Side-chain swaps in a minibinder against peptide deformylase

The starting design was a 94-residue minibinder that laid four strands against peptide deformylase from Heliobacterium modesticaldum. All structures and outcomes described here are computed predictions, unverified by experiment.

Target sequence: MAVYEILKMGDPVLREKAKPVTRFNSNLGRLIDDMFDTMAAARGVGLAAPQIGIGKRVCVVEVGKRRFELVNPEIIEAEGEQCDAEGCLSIPDYTGRVKRFQRVRVKAQDRKGETFIAEGTDLLAVAFQHEIDHLDGILFVDRVENDNPEE

Starting binder sequence: MAEPVRKLEIAMAQIVREYPGSTFGVRLNKRGIPFVHLAGNLDGNDVVLFLPYRPRTNTIDLLSFSDEDTDRAEAYRRRVIELVRAQGFSVRRD

Predicted starting complex, target first:
Amino acid sequence: MAVYEILKMGDPVLREKAKPVTRFNSNLGRLIDDMFDTMAAARGVGLAAPQIGIGKRVCVVEVGKRRFELVNPEIIEAEGEQCDAEGCLSIPDYTGRVKRFQRVRVKAQDRKGETFIAEGTDLLAVAFQHEIDHLDGILFVDRVENDNPEE
Amino acid sequence: MAEPVRKLEIAMAQIVREYPGSTFGVRLNKRGIPFVHLAGNLDGNDVVLFLPYRPRTNTIDLLSFSDEDTDRAEAYRRRVIELVRAQGFSVRRD
Repeated sequence: MAVYEILKMGDPVLREKAKPVTRFNSNLGRLIDDMFDTMAAARGVGLAAPQIGIGKRVCVVEVGKRRFELVNPEIIEAEGEQCDAEGCLSIPDYTGRVKRFQRVRVKAQDRKGETFIAEGTDLLAVAFQHEIDHLDGILFVDRVENDNPEE
Repeated sequence: MAEPVRKLEIAMAQIVREYPGSTFGVRLNKRGIPFVHLAGNLDGNDVVLFLPYRPRTNTIDLLSFSDEDTDRAEAYRRRVIELVRAQGFSVRRD
């Protein structure tokens, strides 16, 4: 199992739109496993493949004991709002307050290409939205509320 | 660390000449140790290599992701290893 270096803000890879996954093979499974290991080593709750330099629509999330591998994820329902401090493994030593939906439903595939729907509220909803933004080249600093920055 | 960075840039520049469309960056981790990110696309097959540096042994690790394992993807990886070795590094494959 490999632990990757995490790319930092300023790297152009983090601003590119990630490509859909079309091949559901052992390489994808190994990537997902390595992403979980990389996220755990960095003590994060989420990681998107662009953060390790892989421009594929893959992210992983672990909040509490709930682990999610999200391949080609899409938010299909979103409601409510919340505004809390966020950080990012690609922007060390900085936090900021971000407005997010309080509840989301995410349609995604697992490593075998099987479709599922995951629901997240509170922190899990933040994590889902944060990681899916990475797949579109969006960093949380793009969404920070201008009257509530964390420094 | 200037000397390993320069040597890695020489090897990566040659890869870009041989495989147009490849892009690379030599980055520093938190400890100031270089690593290479190299991305290529071989007829629709994305290939990404990460090359962390181990200063103690002058060794480059090779970590790799590709959409598929094809002969061209393996040739790409082997050429990277060859060029990195030509710059005086040892190479350890994952």

Binder F65 rested against target N27, L31, I54 and K56, while binder F35, V48, F50 and L63 covered a patch including target A2, Y4, L7 and I54. Binder R27 formed a salt bridge with target D11, and binder D46, D67 and E68 faced the target's basic K19, R23 and K56. Each trial modified the best design so far, called the incumbent.

In the first trial, the K30D mutant was predicted to bind slightly more avidly than the starting design. This binder loop position had made no steady contact as lysine, whereas aspartate grazed target K8. Replacing a positive charge with a negative one near K8 may have helped, although binder R27 lost its packing against target L7. K30D was carried forward.

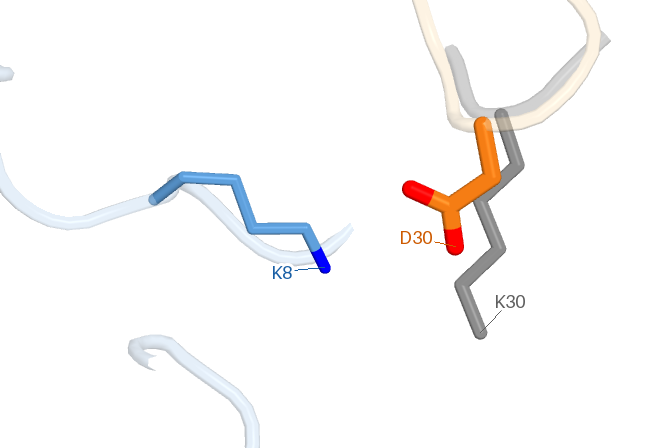
K30D is shown beside target K8, with the old side chain gray, the new one orange and target residues blue. In every panel, a dashed line is a polar contact in that particular model; only those that persist from model to model count as bonds in the text.

As for D30->S + F50->Y + L63->V, the binder ended up with worse predicted binding, and the incumbent stayed. Serine gave up the light touch on target K8. On strand 3, Y50 kept target Y4 but traded I52 and G53 for packing and a backbone hydrogen bond at E5. On strand 4, V63 met target A2 and Y4 as leucine had. Binder D67 also lost a salt bridge to target R23, and no single swap could be blamed.

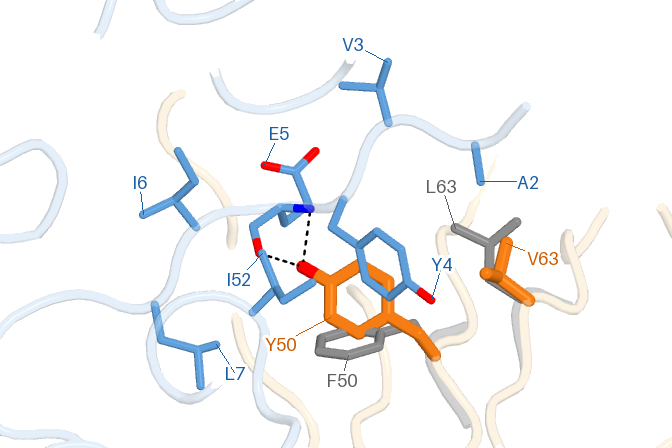
F50->Y and L63->V are shown with target A2, Y4, E5 and I52.

Variant P55->K + L63->V was computed to be on par with the incumbent and was not kept. Binder loop position 55 made no lasting contact either way, and V63 again preserved the packing on target A2 and Y4. Despite some shifts in neighboring contacts, the smaller hydrophobic side chain seemed adequate.

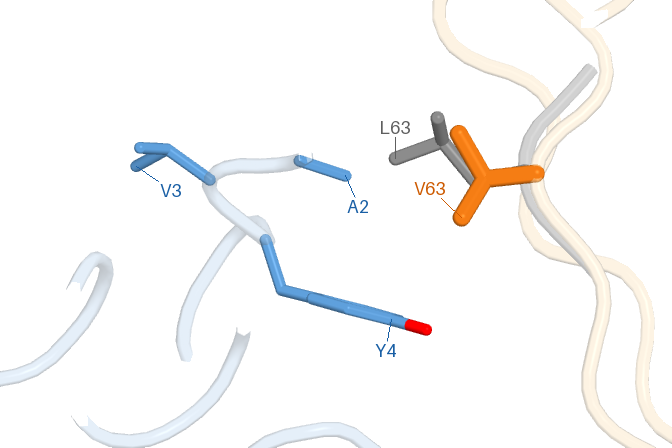
L63->V is shown with target A2, V3 and Y4.

The G44->H + F65->L mutant was expected to bind far less avidly than the incumbent and was dropped. Binder G44, in a loop, had brushed target R23, and F65, on strand 4, had covered the site around target L31 and I54. The variant could not be placed reliably, so its contacts were unknown. Leucine may have underfilled that site, or histidine may have strained the loop.

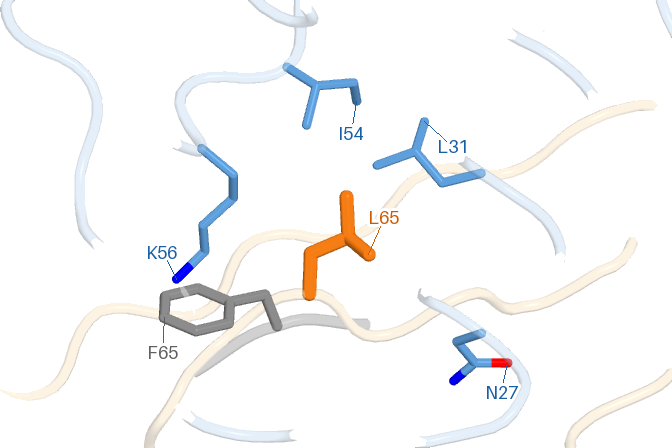
F65->L is shown with target N27, L31, I54 and K56, the old binder overlaid on the new pose.

As for R27->D + F65->A + D69->H, predicted binding ended up far worse, and the swaps were discarded. No dependable pose emerged. The swaps removed the arginine paired with target D11, the ring lying against target L31 and I54, and the aspartate hydrogen-bonded to target N27. Charge repulsion and lost packing were both plausible causes.

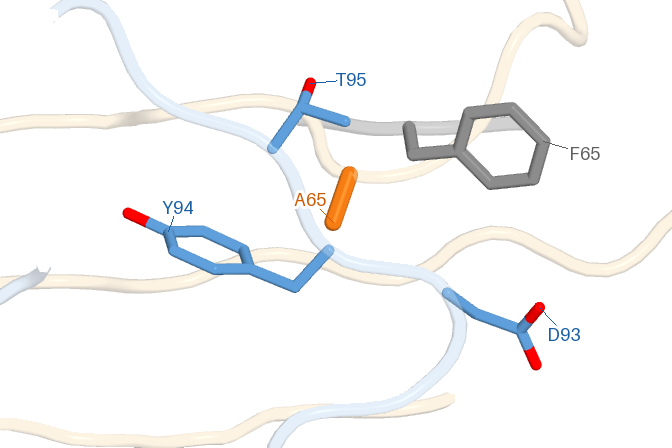
F65->A is shown with target D93, Y94 and T95, the old binder overlaid on the new pose.

Variant D46->Q + L63->D + D69->L was modelled as far looser than the incumbent and was set aside. Its placement was also uncertain. Glutamine could not replace the salt bridges from binder D46 to target K19 and K56, aspartate was a poor chemical match for target A2 and Y4, and a leucine side chain could not hydrogen-bond to target N27. Any of these might have mattered.

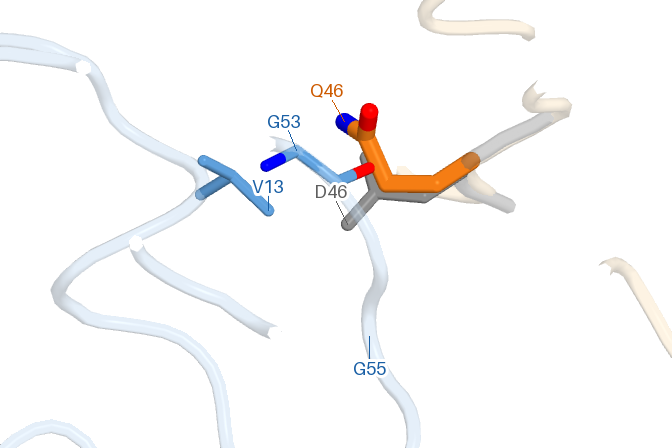
D46->Q is shown with target V13, G53 and G55, the old binder overlaid on the new pose.

The H37->I + F65->Y mutant was predicted to bind more avidly and became the incumbent. On strand 2, histidine had touched target G53 and hydrogen-bonded to its backbone, whereas isoleucine leaned on target L7. Y65 kept the partners of the old ring, and binder F50 lost target G53. New hydrophobic packing against L7 may have helped, but neither swap was tested alone.

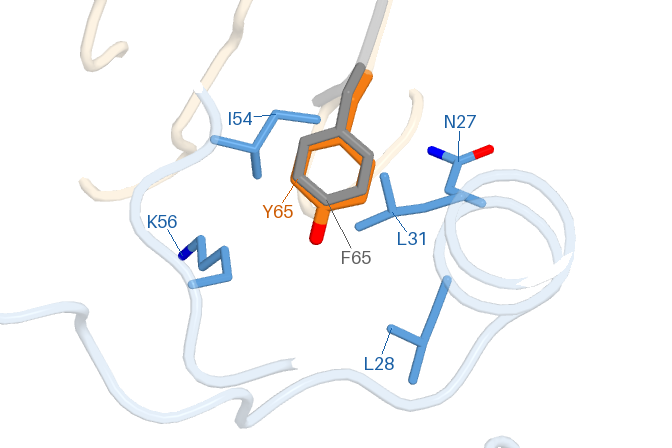
F65->Y is shown with target N27, L28, L31, I54 and K56.

As for Y65->D, the binder ended up with far worse predicted binding, so tyrosine stayed. Its ring had lain across target N27, L31, I54 and K56, and with aspartate no trustworthy pose remained. This lone swap suggested that a short, charged side chain could not replace a broad ring on this partly hydrophobic surface, consistent with the earlier losses involving leucine and alanine here.

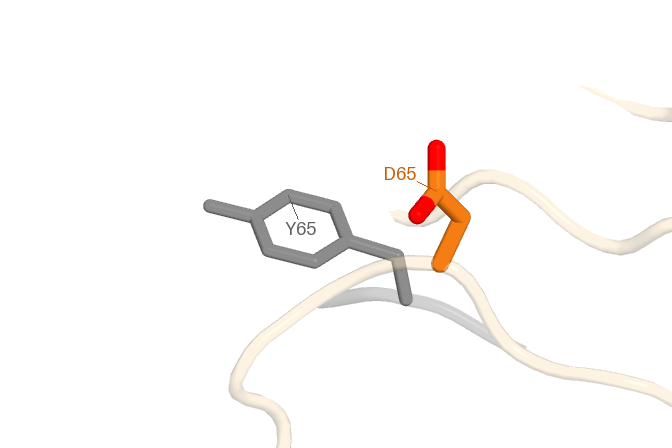
Y65->D is shown with the old binder overlaid on the new pose and no target residue near enough to draw.

Variant T23->R + F50->Y + Y65->F was computed to be looser than the incumbent and was not retained. Binder position 23, on strand 1, found no steady partner before or after, and F65 matched the tyrosine's contacts. Y50 kept target Y4 and I54, adding packing on I52 and hydrogen bonds to the I52 and G53 backbone. These contacts did not explain the decline.

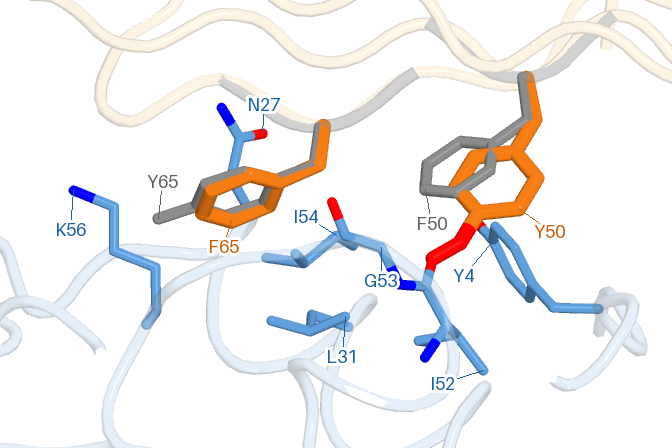
Y65->F and F50->Y are shown with target Y4, N27, L31, I52, G53 and I54.

The V48->Y + F50->Y mutant was expected to bind more avidly and replaced the incumbent. On strand 3, V48 had touched only target I54, but Y48 also reached G55 and K56 and hydrogen-bonded to the G55 backbone. Y50 kept target Y4 and left I54 for E5, bonding to its backbone. Elsewhere, binder I37 moved from target L7 to G53, and binder D46 and L63 lost some packing. Tyrosine offers both a ring and a hydroxyl, which suits exposed loop backbone. Since Y50 had also appeared in losing variants, any benefit from it probably depended on its neighbors.

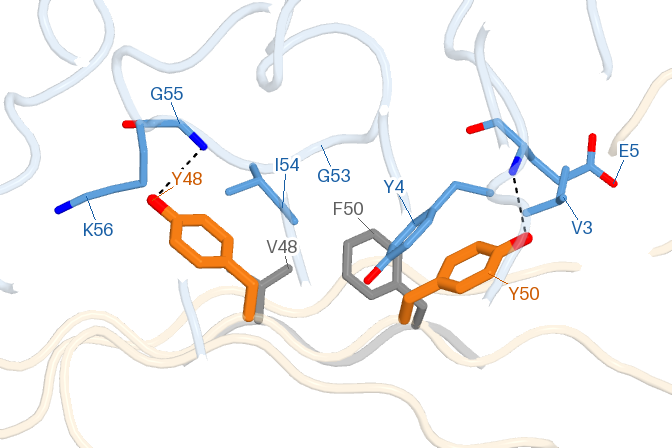
V48->Y and F50->Y are shown with target Y4, E5, I54, G55 and K56.

As for T23->R + L63->V + D94->V, predicted binding ended up slightly better, and all three swaps were kept. This time binder R23 formed a salt bridge with target E16, where threonine had no partner. V63 touched target A2 and Y4, while leucine had by then reached only A2. At the binder's end, V94 grazed target M1 and A2, unlike the unengaged aspartate. The small gain could not be assigned to one swap.

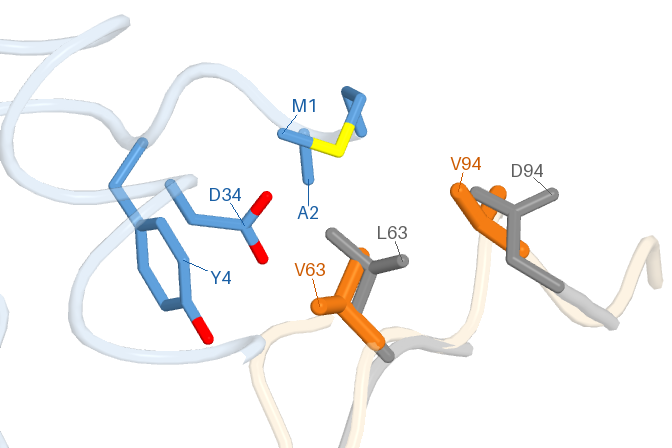
L63->V and D94->V are shown with target M1, A2, Y4 and D34.

Variant G40->A + Y65->F was modelled as on par with the incumbent, which stayed. Binder position 40, on strand 2, had no steady contact in either form, and F65 met the same target residues as tyrosine. The ring apparently mattered more than its hydroxyl.

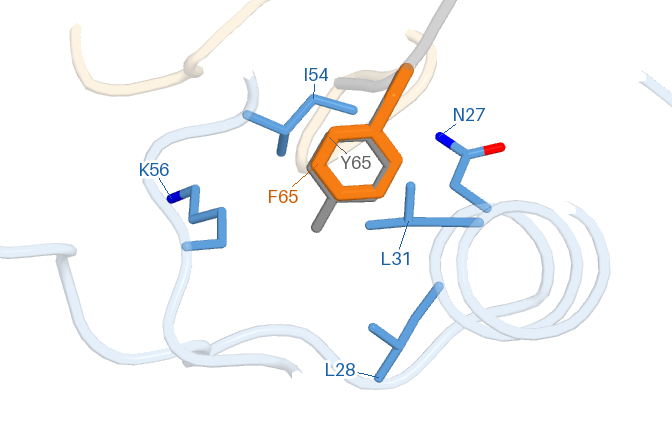
Y65->F is shown with target N27, L28, L31, I54 and K56.

The P4->V + S66->A mutant was predicted to bind about as well as the incumbent and was not adopted. Binder position 4, in the first helix, remained unengaged. On strand 4, A66 lost serine's side-chain hydrogen bond to target N27 but kept the backbone one, suggesting that the hydroxyl was dispensable.

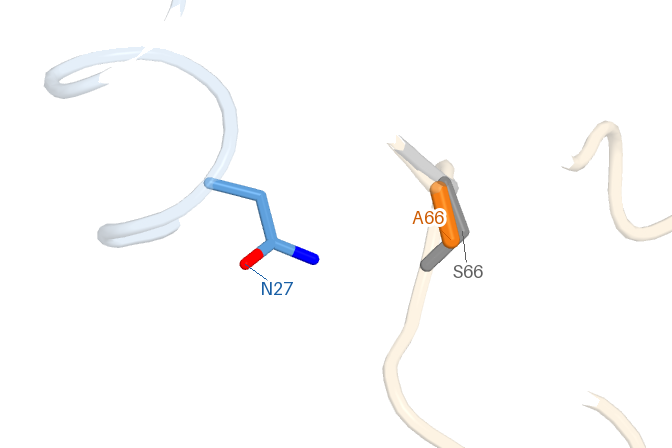
S66->A is shown with target N27.

As for R23->K + N29->D + Y65->F, computed binding ended up about as before, leaving the incumbent in place. Lysine preserved the salt bridge to target E16, and phenylalanine preserved the ring's packing. On strand 1, D29 still touched target E5 but replaced a hydrogen bond with a close approach of like charges. New contacts elsewhere, including a backbone hydrogen bond from binder G44 to target R23, may have offset that cost.

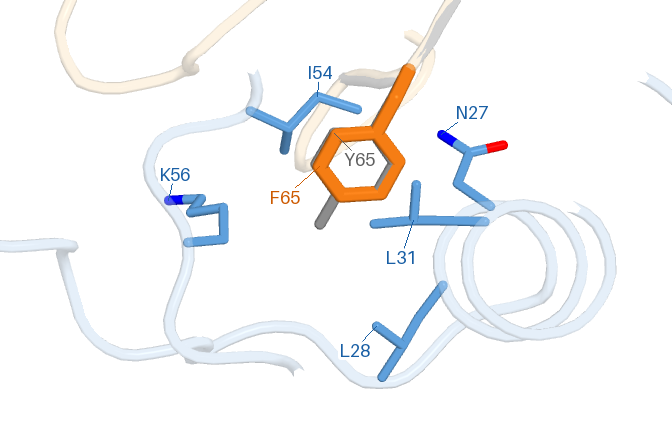
Y65->F is shown among target N27, L28, L31, I54 and K56.

Variant D67->W was predicted to be looser than the incumbent and was rejected. Tryptophan kept this binder loop's backbone hydrogen bond to target N25 and lay against target V21, R23 and K56, but gave up the salt bridge to K56. Binder R27, Y65 and S66 also lost contacts. Added bulk seemed a poor trade for a negative charge beside this basic patch.

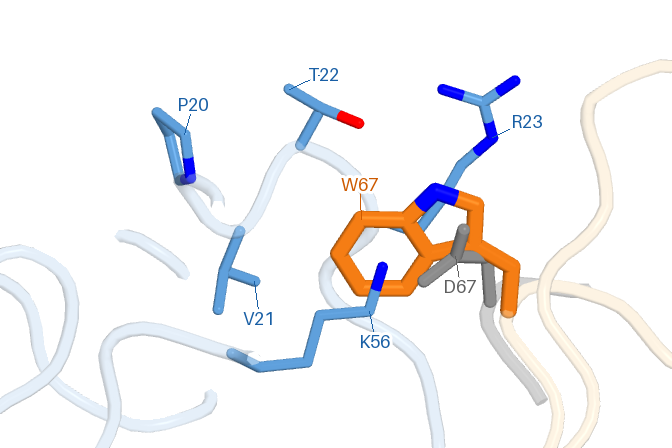
D67->W is shown with target V21, R23 and K56.

The best design overall carried T23->R + K30->D + H37->I + V48->Y + F50->Y + L63->V + F65->Y + D94->V. It was predicted to bind far better than the start, with a confidently modelled interface.

Final binder sequence: MAEPVRKLEIAMAQIVREYPGSRFGVRLNDRGIPFVILAGNLDGNDVYLYLPYRPRTNTIDLVSYSDEDTDRAEAYRRRVIELVRAQGFSVRRV

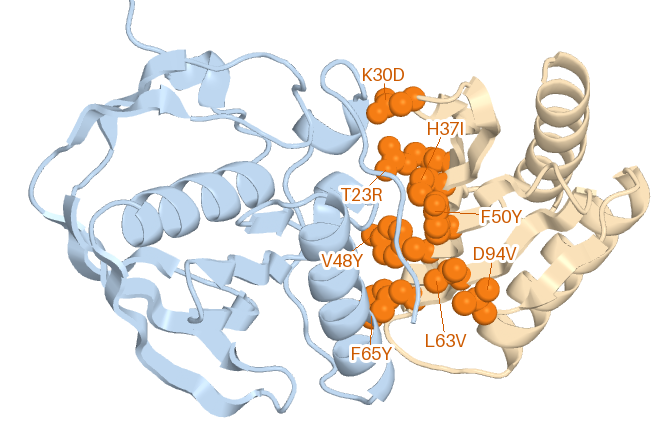
The final complex is shown with the target pale blue, the binder pale orange and side chains that differ from the start as orange spheres.

The predictions favored, above all, an aromatic ring at binder position 65, either tyrosine or phenylalanine, against target N27, L31, I54 and K56. They favored tyrosines together at binder 48 and 50, reaching the backbone of target G55 and E5, and were compatible with isoleucine at 37 and leucine or valine at 63. Around this center, the preferred designs matched charges: binder D46, D67 and E68 faced target K19, K56 and R23, binder D30 lay near target K8, and basic residues at binder 23 and 27 met target E16 and D11.

The clearest things to avoid were aspartate at binder 65 and tryptophan in place of the acid at 67. Smaller aliphatic residues at 65, an acid at 63, loss of the charges at 27, 46 or 69, and Y50 without Y48 were also disfavored, though only in combination with other swaps.